Scientist: The target is a flavin reductase like domain-containing protein from Alphaproteobacteria: MLGARFPARRLQAPFADCVMTDPYRPLKNAFGRFVTGVAVATCANARGGYTAITVNSFTSVSLEPPLVLWCLEVKASSFADFVGAPSYAISILTAAQQPVSERFARHEPAPLAPHEIELWLTGAPVLAERLAGFDCRVVDRHRSGDHLILFGHVMQFDSSDGAPLTYFASRYGKGPLTEISGAGE

The starting minibinder is: GFVEYVVFITVDGKLLKPAKRQIIADITEAEHKQLVKNQRKLARATYGPNAEVEVRKARPEDDN

Modelled complex:
């Protein structure tokens, strides 16, 4: 499913998963065939701290103006914090950062510490270790069904080399999913 | 468009190296001041209350 909550691995065993208990399972399975990276969306909250949530719905939208989006589930515990924030950041995760993804997929994650972040132009926290970062002003919020689409104007960005953390068929992976023959074989 | 900036951090009079490069939108003077405040806040949380910052557009000589 797109949005703010990564399910843990399907609850018990994959072979025990029954589509009859979740009417959306077939649709979610089809969505999951679109392999994604994994990102953490972050903002400053009204309590003087920072809010973070793991997502796989990040999308680039436009180069001029430089726009991105991601989708936040309305029922997420972080929803009010992101609605109240005038900015957010997106940090794309490396293959080594599955524990970071799992931390911020939880309902109430441990708060971000100063050594874990950088503050850029908008003051939204960017993860100190990242494959790429985007510091964004919110330019529009659009409710679409059970999610809020958050459009951001990119004010600052960077990137680094490295393998991405991927998400495919509700499983984490290391990108690329299958190595293609080349010099590194 | 986007412009490259350099962030210089000094702790107790000693310049930290290498200076951090940042790619930032075309910003106003007020936005630049806010960027400096944000950088100083984090630098002081990381390196102590005597950390100071300077943020300016990159120059060709900054590659050395």
């Amino acid at each position: 499913m797109l949005g703010a909550r990564f399910p843990a691995r399907r609850l018990q065993a994959p072979f025990a998963d029954c589509v009859m208990t979740d009417p959306y399972r077939p649709l979610k399975n089809a969505f999951g065939r679109f392999v994604t990276g994994v990102a953490v969306a972050t903002c400053a909250n009204a309590r003087g701290g920072y809010t973070a949530i793991t997502v796989n719905s990040f999308t680039s939208v436009s180069l001029e103006p430089p726009l991105v989006l991601w989708c936040l589930e309305v029922k997420a515990s972080s929803f009010a914090d992101f609605v109240g924030a005038p900015s957010y950041a997106i940090s794309i995760l490396t293959a080594a950062q599955q524990p970071v993804s799992e931390r911020f997929a939880r309902h109430e994650p441990a708060p971000l510490a100063p050594h874990e972040i950088e503050l850029w132009l908008t003051g939204a926290p960017v993860l100190a270790e990242r494959l790429a970062g985007f510091d964004c002003r919110v330019v529009d919020r659009h409710r679409s069904g059970d999610h809020l689409i958050l459009f951001g104007h990119v004010m600052q960005f960077d990137s680094s080399d490295g393998a991405p953390l991927t998400y495919f068929a509700s499983r984490y992976g290391k990108g690329p999913l299958t190595e293609i023959s080349g010099a590194g074989e | 468009g986007f412009v490259e900036y350099v962030v210089f951090i000094t702790v107790d009079g000693k310049l930290l190296k290498p200076a951090k490069r940042q790619i930032i939108a075309d910003i106003t003077e007020a936005e630049h001041k806010q960027l400096v405040k944000n950088q100083r806040k984090l630098a002081r949380a990381t390196y102590g209350p005597n950390a100071e910052v300077e943020v300016r557009k990159a120059r060709p000589e900054d590659d050395n």

Where do they meet?

Colleague: The binder's second strand pairs with target Met155 and Phe157, while its helix lies against the target loop around Glu118 to Leu121. The binder has 64 residues, so every higher number belongs to the target. All structures and outcomes here come from a model's predictions, not from measurements.

Scientist: What about arginine in place of Gln39, a helix residue that hydrogen bonds to the target's Leu119 backbone?

Colleague: Predicted affinity holds steady, so the starting design remains the baseline. Arginine forms a salt bridge with Glu118, perhaps an even trade for the hydrogen bond.

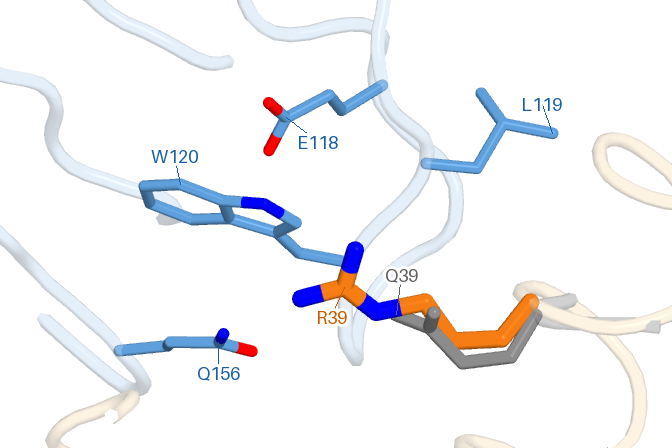
Arginine (orange) in place of Gln39 (gray), with target Glu118, Leu119 and Trp120 in blue. Throughout, dashed lines are the polar contacts of just the one model drawn; some don't hold up in repeat predictions, and the text doesn't count them.

Scientist: And leucine in place of Ile23, which pairs backbones with Phe157 and rests against it?

Colleague: The prediction is level, and the baseline stays. Leucine, similarly sized and hydrophobic, makes the same contacts.

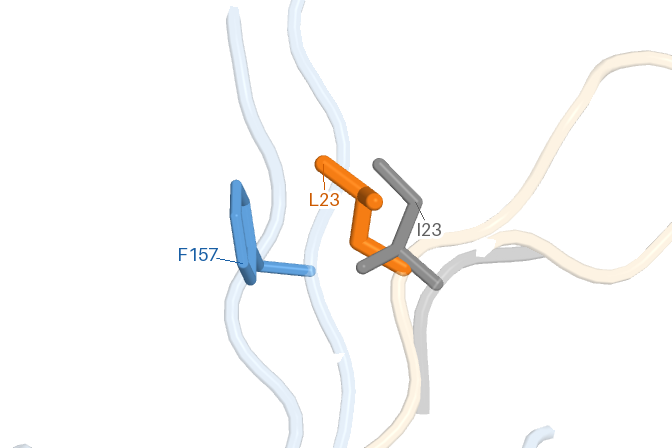
Leucine in place of Ile23, beside target Phe157.

Scientist: Take leucine in place of Phe2, methionine in place of Glu31 and serine in place of Asn38. Phe2 nestles against Pro66, Val154 and Phe157, Glu31 bridges to Arg137, and Asn38 bonds to the Trp120 and Leu121 backbone.

Colleague: This variant is far less likely to bind, by the model, which cannot place it reliably. Three anchors change together, so none takes the blame alone.

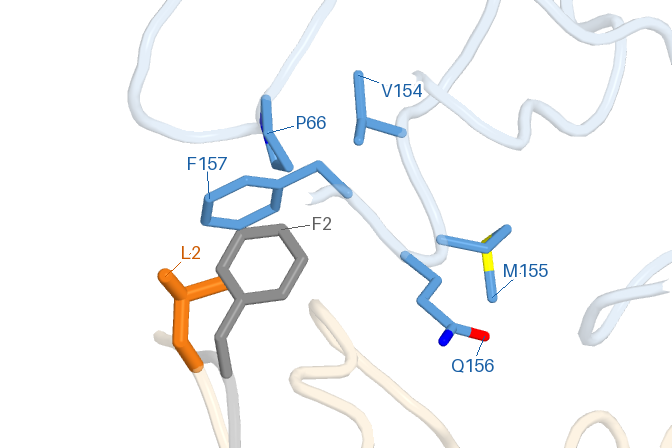
Leucine in place of Phe2, with target Pro66, Val154 and Phe157.

Scientist: What of arginine in place of Glu31, glutamate in place of Gln39 and tyrosine in place of Leu42? The originals meet Arg137, Leu119, and Ile117 through Leu119, respectively.

Colleague: It comes out far behind in the prediction, with no dependable placement. Repulsion may contribute, since Arg31 would face Arg137 and Glu39 would approach Glu118.

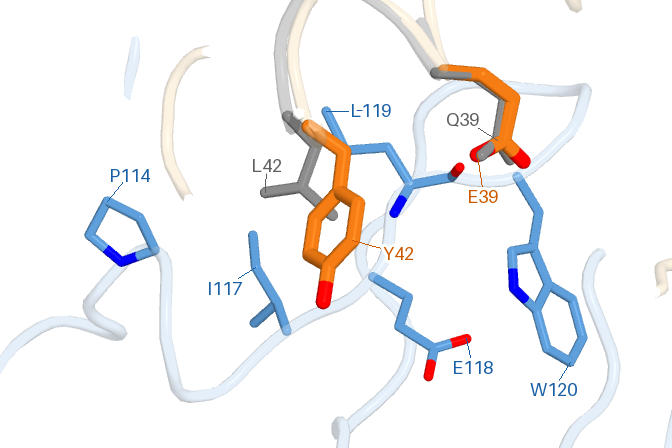
Tyrosine in place of Leu42 and glutamate in place of Gln39, overlaid on the earlier pose near target Ile117 to Trp120.

Scientist: Suppose we put leucine in place of Gln39, Leu119's hydrogen bond partner?

Colleague: Predicted affinity is about the same, and the baseline stands. Leucine only grazes Leu119, suggesting that bond is dispensable.

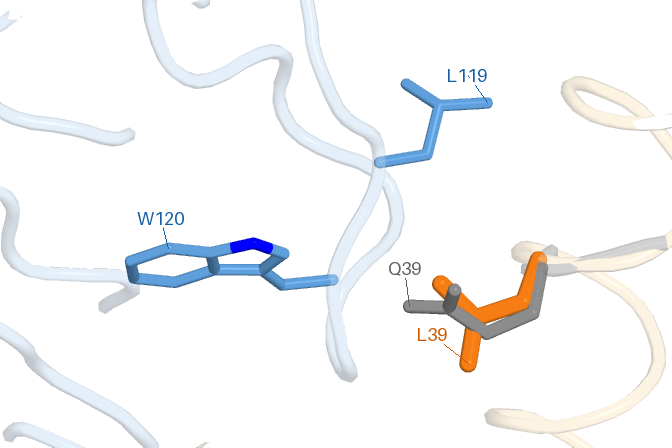
Leucine in place of Gln39, near target Leu119 and Trp120.

Scientist: How about arginine in place of Gln39, valine in place of Thr46 and glutamate in place of Pro60? Only Gln39 has a steady contact, with Leu119.

Colleague: The modelled interaction gets stronger, making this the baseline. Arg39 lies against Trp120, Val46 on the helix reaches Pro114, and loop residue Glu60 makes no lasting contact. Arginine alone is neutral, so valine's hydrophobic contact is a plausible contributor, though nothing isolates it.

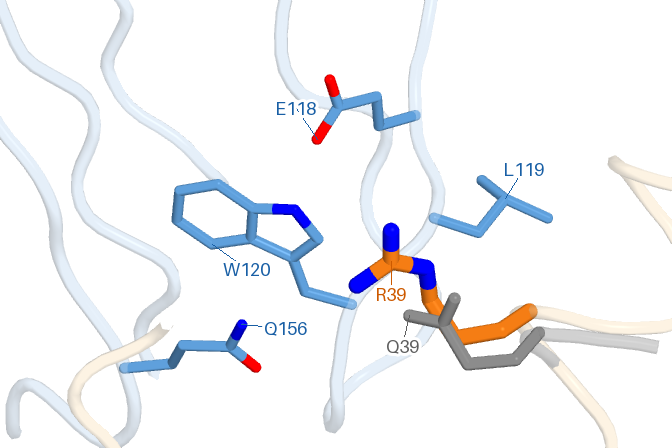
Arginine in place of Gln39, with target Glu118 and Trp120.

Scientist: Consider asparagine in place of Gln22, leucine in place of Ile23 and serine in place of Leu42. Gln22 bonds to Gln156, Ile23 pairs with Phe157, and Leu42 covers Pro114 and Ile117 through Leu119.

Colleague: Predicted affinity increases, and all three carry forward. Asn22 bonds to Gln156 and Asp158, Leu23 keeps the pairing, and Ser42 bonds to the Leu119 backbone. Meanwhile Arg39 bridges to Glu118, Lys41 meets Leu119, and Val46 shifts from Pro114 to His115. Small, polar serine may let the helix settle, but the credit belongs to the set.

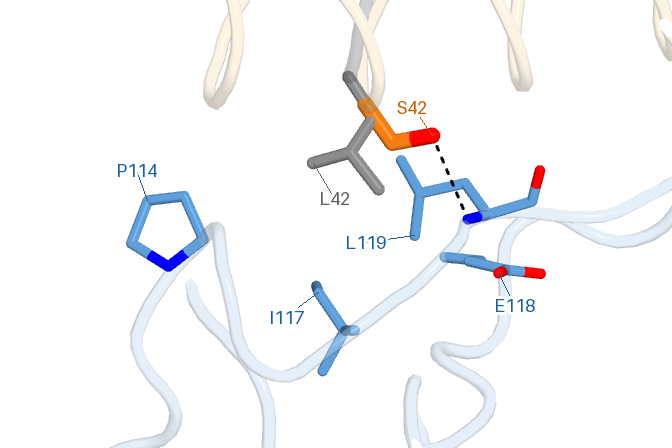
Serine in place of Leu42, with target Pro114, Glu118 and Leu119.

Scientist: What about glutamate in place of Asn22, asparagine in place of Ile27 and glutamate in place of Ala45? Asn22 holds Gln156 and Asp158, loop residue Ile27 brushes Leu121, and Ala45 touches Pro114.

Colleague: The modelled interaction gets much weaker. Glu22 bonds only to Gln156, and the Arg39 salt bridge and Val46 contact disappear. An acid near Asp158 may be part of the trouble.

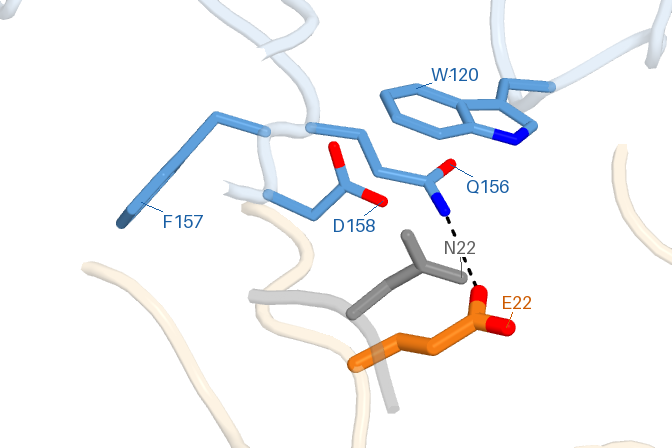
Glutamate in place of Asn22, near target Gln156 and Asp158.

Scientist: And tyrosine in place of Leu23, histidine in place of Glu31 and phenylalanine in place of Lys41, whose respective partners are Phe157, Arg137 and Leu119?

Colleague: Predicted affinity decreases. Both new aromatic residues at 23 and 41 keep those partners, but His31 lies against Leu121 without the salt bridge, a possible cause.

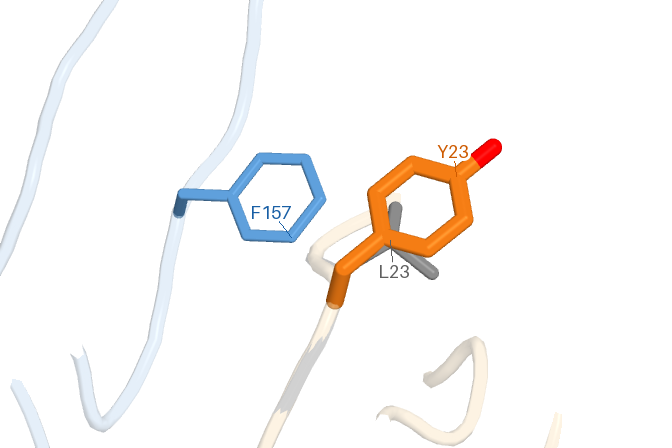
Tyrosine in place of Leu23, beside target Phe157.

Scientist: Take leucine in place of Ala25, lysine in place of Gln34 and glycine in place of Arg39. Ala25 pairs with Met155, Gln34 skims Leu121, and Arg39 engages Glu118 and Trp120.

Colleague: That falls far behind in the prediction. Leu25 keeps the pairing, Lys34 skims Leu121 and Thr122, and Gly39 merely brushes Leu119. Glycine gives up arginine's contacts and may loosen the helix, though its share is unknown.

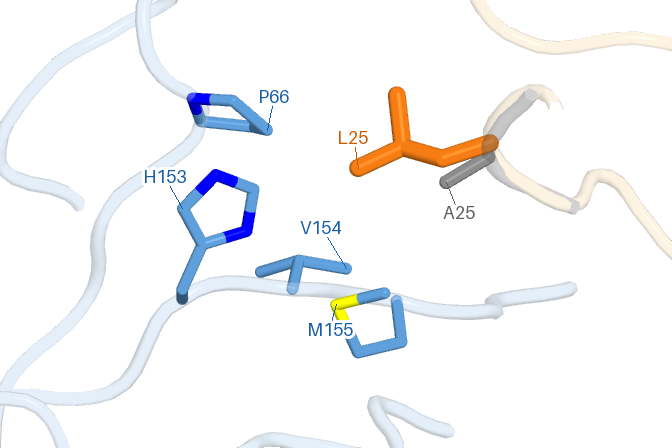
Leucine in place of Ala25, with target Val154 and Met155.

Scientist: What happens with proline in place of Ile24, a strand residue resting on Gln156?

Colleague: It is more likely to bind, by the model, and becomes the baseline. Pro24 sits against Met155, and Asn22 leaves Gln156 to take over the Phe157 backbone pairing from Leu23. Binder Arg21 gains a salt bridge with Glu118 and contact with Trp120, despite nearing the like-charged Arg130. Proline restricts the backbone and lacks an amide hydrogen, which probably favors this shifted alignment.

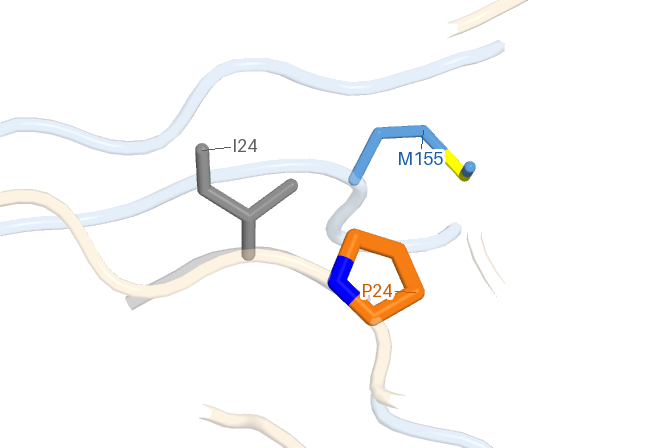
Proline in place of Ile24 beside target Met155, with the old binder overlaid on the new pose.

Scientist: Then phenylalanine in place of Asn22, now paired with Phe157?

Colleague: The prediction hardly moves, so Asn22 stays. Phe22 loses a side-chain hydrogen bond but retains the backbone pairing and packing, which seem to matter more.

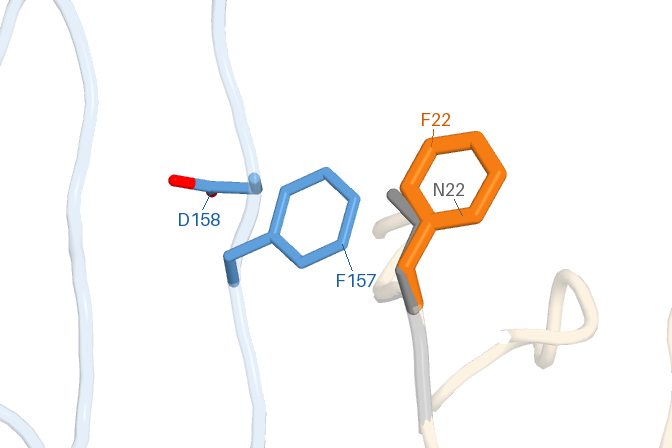
Phenylalanine in place of Asn22, with target Phe157 and Asp158.

Scientist: And glycine in place of Ala45, which now just grazes Pro114?

Colleague: The modelled interaction weakens. Glycine grazes Pro114 too, so contacts offer no explanation; its lower helix propensity might.

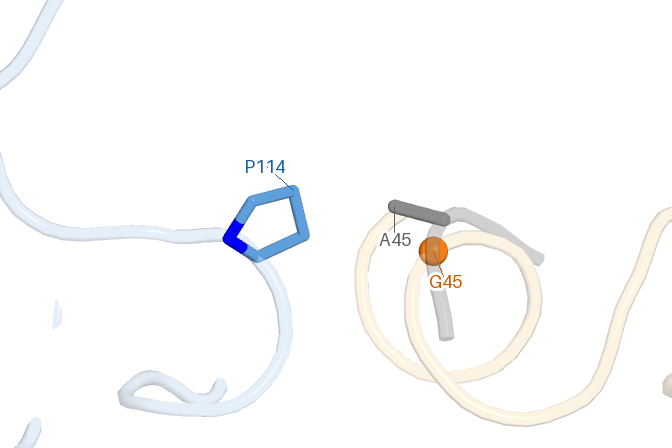
Glycine in place of Ala45, near target Pro114.

Scientist: Consider isoleucine in place of Phe2, lysine in place of Arg21 and lysine in place of Leu35. Phe2 covers its hydrophobic patch, Arg21 bridges Glu118 and Asp158, and Leu35 lies on Trp120 and Leu121.

Colleague: Predicted affinity decreases sharply. Lys21 preserves both bridges, but Ile2 retains only Phe157, Lys35 retains only Leu121, and Asn22 loses a bond to Phe157. Reduced hydrophobic packing is a likely reason.

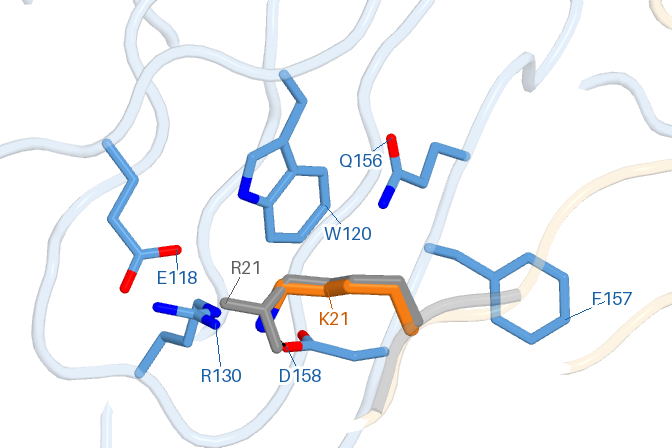
Lysine in place of Arg21, with target Glu118, Trp120, Arg130 and Asp158.

Scientist: What of phenylalanine in place of Asn22, with tyrosine in place of both Leu35 and Arg39? Those contact Phe157, the Trp120 and Leu121 pair, and Glu118, respectively.

Colleague: The variant comes out behind in the prediction. Phe22 keeps the pairing and Tyr35 adds a bond to Gln156, but Tyr39 only skims the loop, without a salt bridge. Since Phe22 alone is neutral, suspicion falls on the tyrosines.

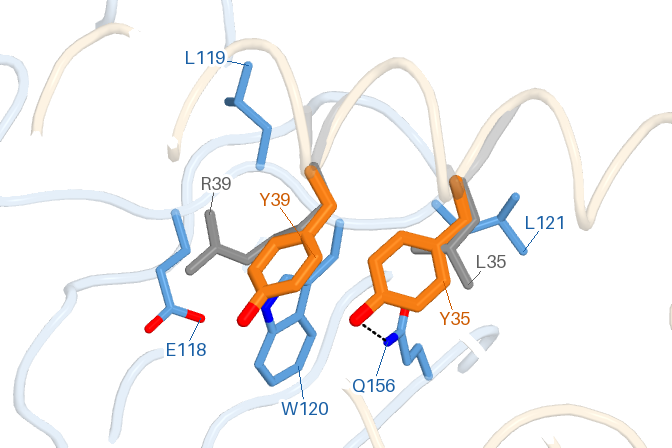
Tyrosines in place of Leu35 and Arg39, with target Glu118, Trp120 and Gln156.

Scientist: How about valine in place of Ser42, which touches Glu118 and bonds to the Leu119 backbone?

Colleague: By the model, it is much less likely to bind. Valine touches Leu119 but loses Glu118 and the hydrogen bond, while Arg21 and Asn22 also shed contacts. This arrangement apparently depends on serine's hydroxyl or small size.

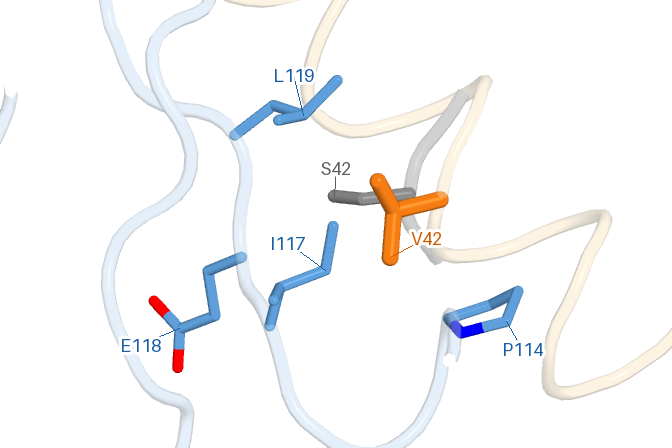
Valine in place of Ser42, near target Glu118 and Leu119.

Scientist: And leucine in place of Phe2, glutamine in place of Leu23 and leucine in place of Pro24? They rest on the hydrophobic patch, Gln156 and Met155, respectively.

Colleague: The modelled interaction gets weaker. Leu2 loses Pro66 and Val154, Gln23 pairs with Phe157, and Leu24 meets Gln156. The strand seems to slip back to its earlier alignment, and either that or the lost ring could be responsible.

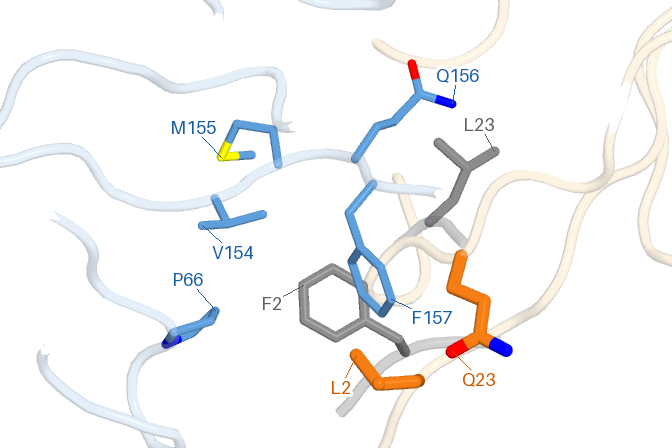
Leucine in place of Phe2 and glutamine in place of Leu23, with target Pro66, Val154 and Phe157.

Scientist: Which design is best overall?

Colleague: The baseline that introduces Pro24, which also carries Asn22, Leu23, Arg39, Ser42, Val46 and Glu60. It comes out far ahead of the start in the prediction, with a confidently modelled interface: GFVEYVVFITVDGKLLKPAKRNLPADITEAEHKQLVKNRRKSARAVYGPNAEVEVRKAREEDDN

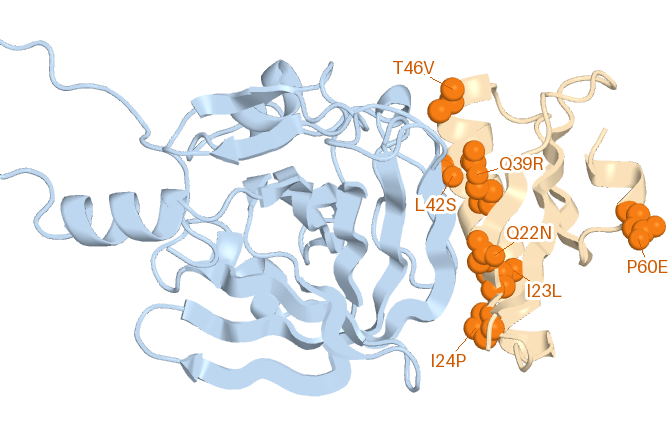
The final complex, with the target pale blue, the binder pale orange and side chains that differ from the start as orange spheres.

Scientist: So what does this target want from a binder?

Colleague: The predictions favor a strand whose position 22 pairs backbones with target Phe157, with proline at 24 and some freedom in the side chain at 22. Beside it, the preferred design has an aromatic ring at 2 covering Pro66, Val154 and Phe157, and a positive residue at 21 between Glu118 and Asp158.

On the helix, they favor serine at 42 for the Leu119 backbone, and alanine over glycine at 45. With less certainty, because the supporting changes come in groups, they favor an acid at 31 for Arg137, leucine at 35 for Trp120 and Leu121, asparagine at 38 for the loop backbone, and arginine at 39 for Glu118. They argue against valine at 42 and, more tentatively, against smaller side chains at 2, charge at 35, and acids facing the target's Glu118 or Asp158.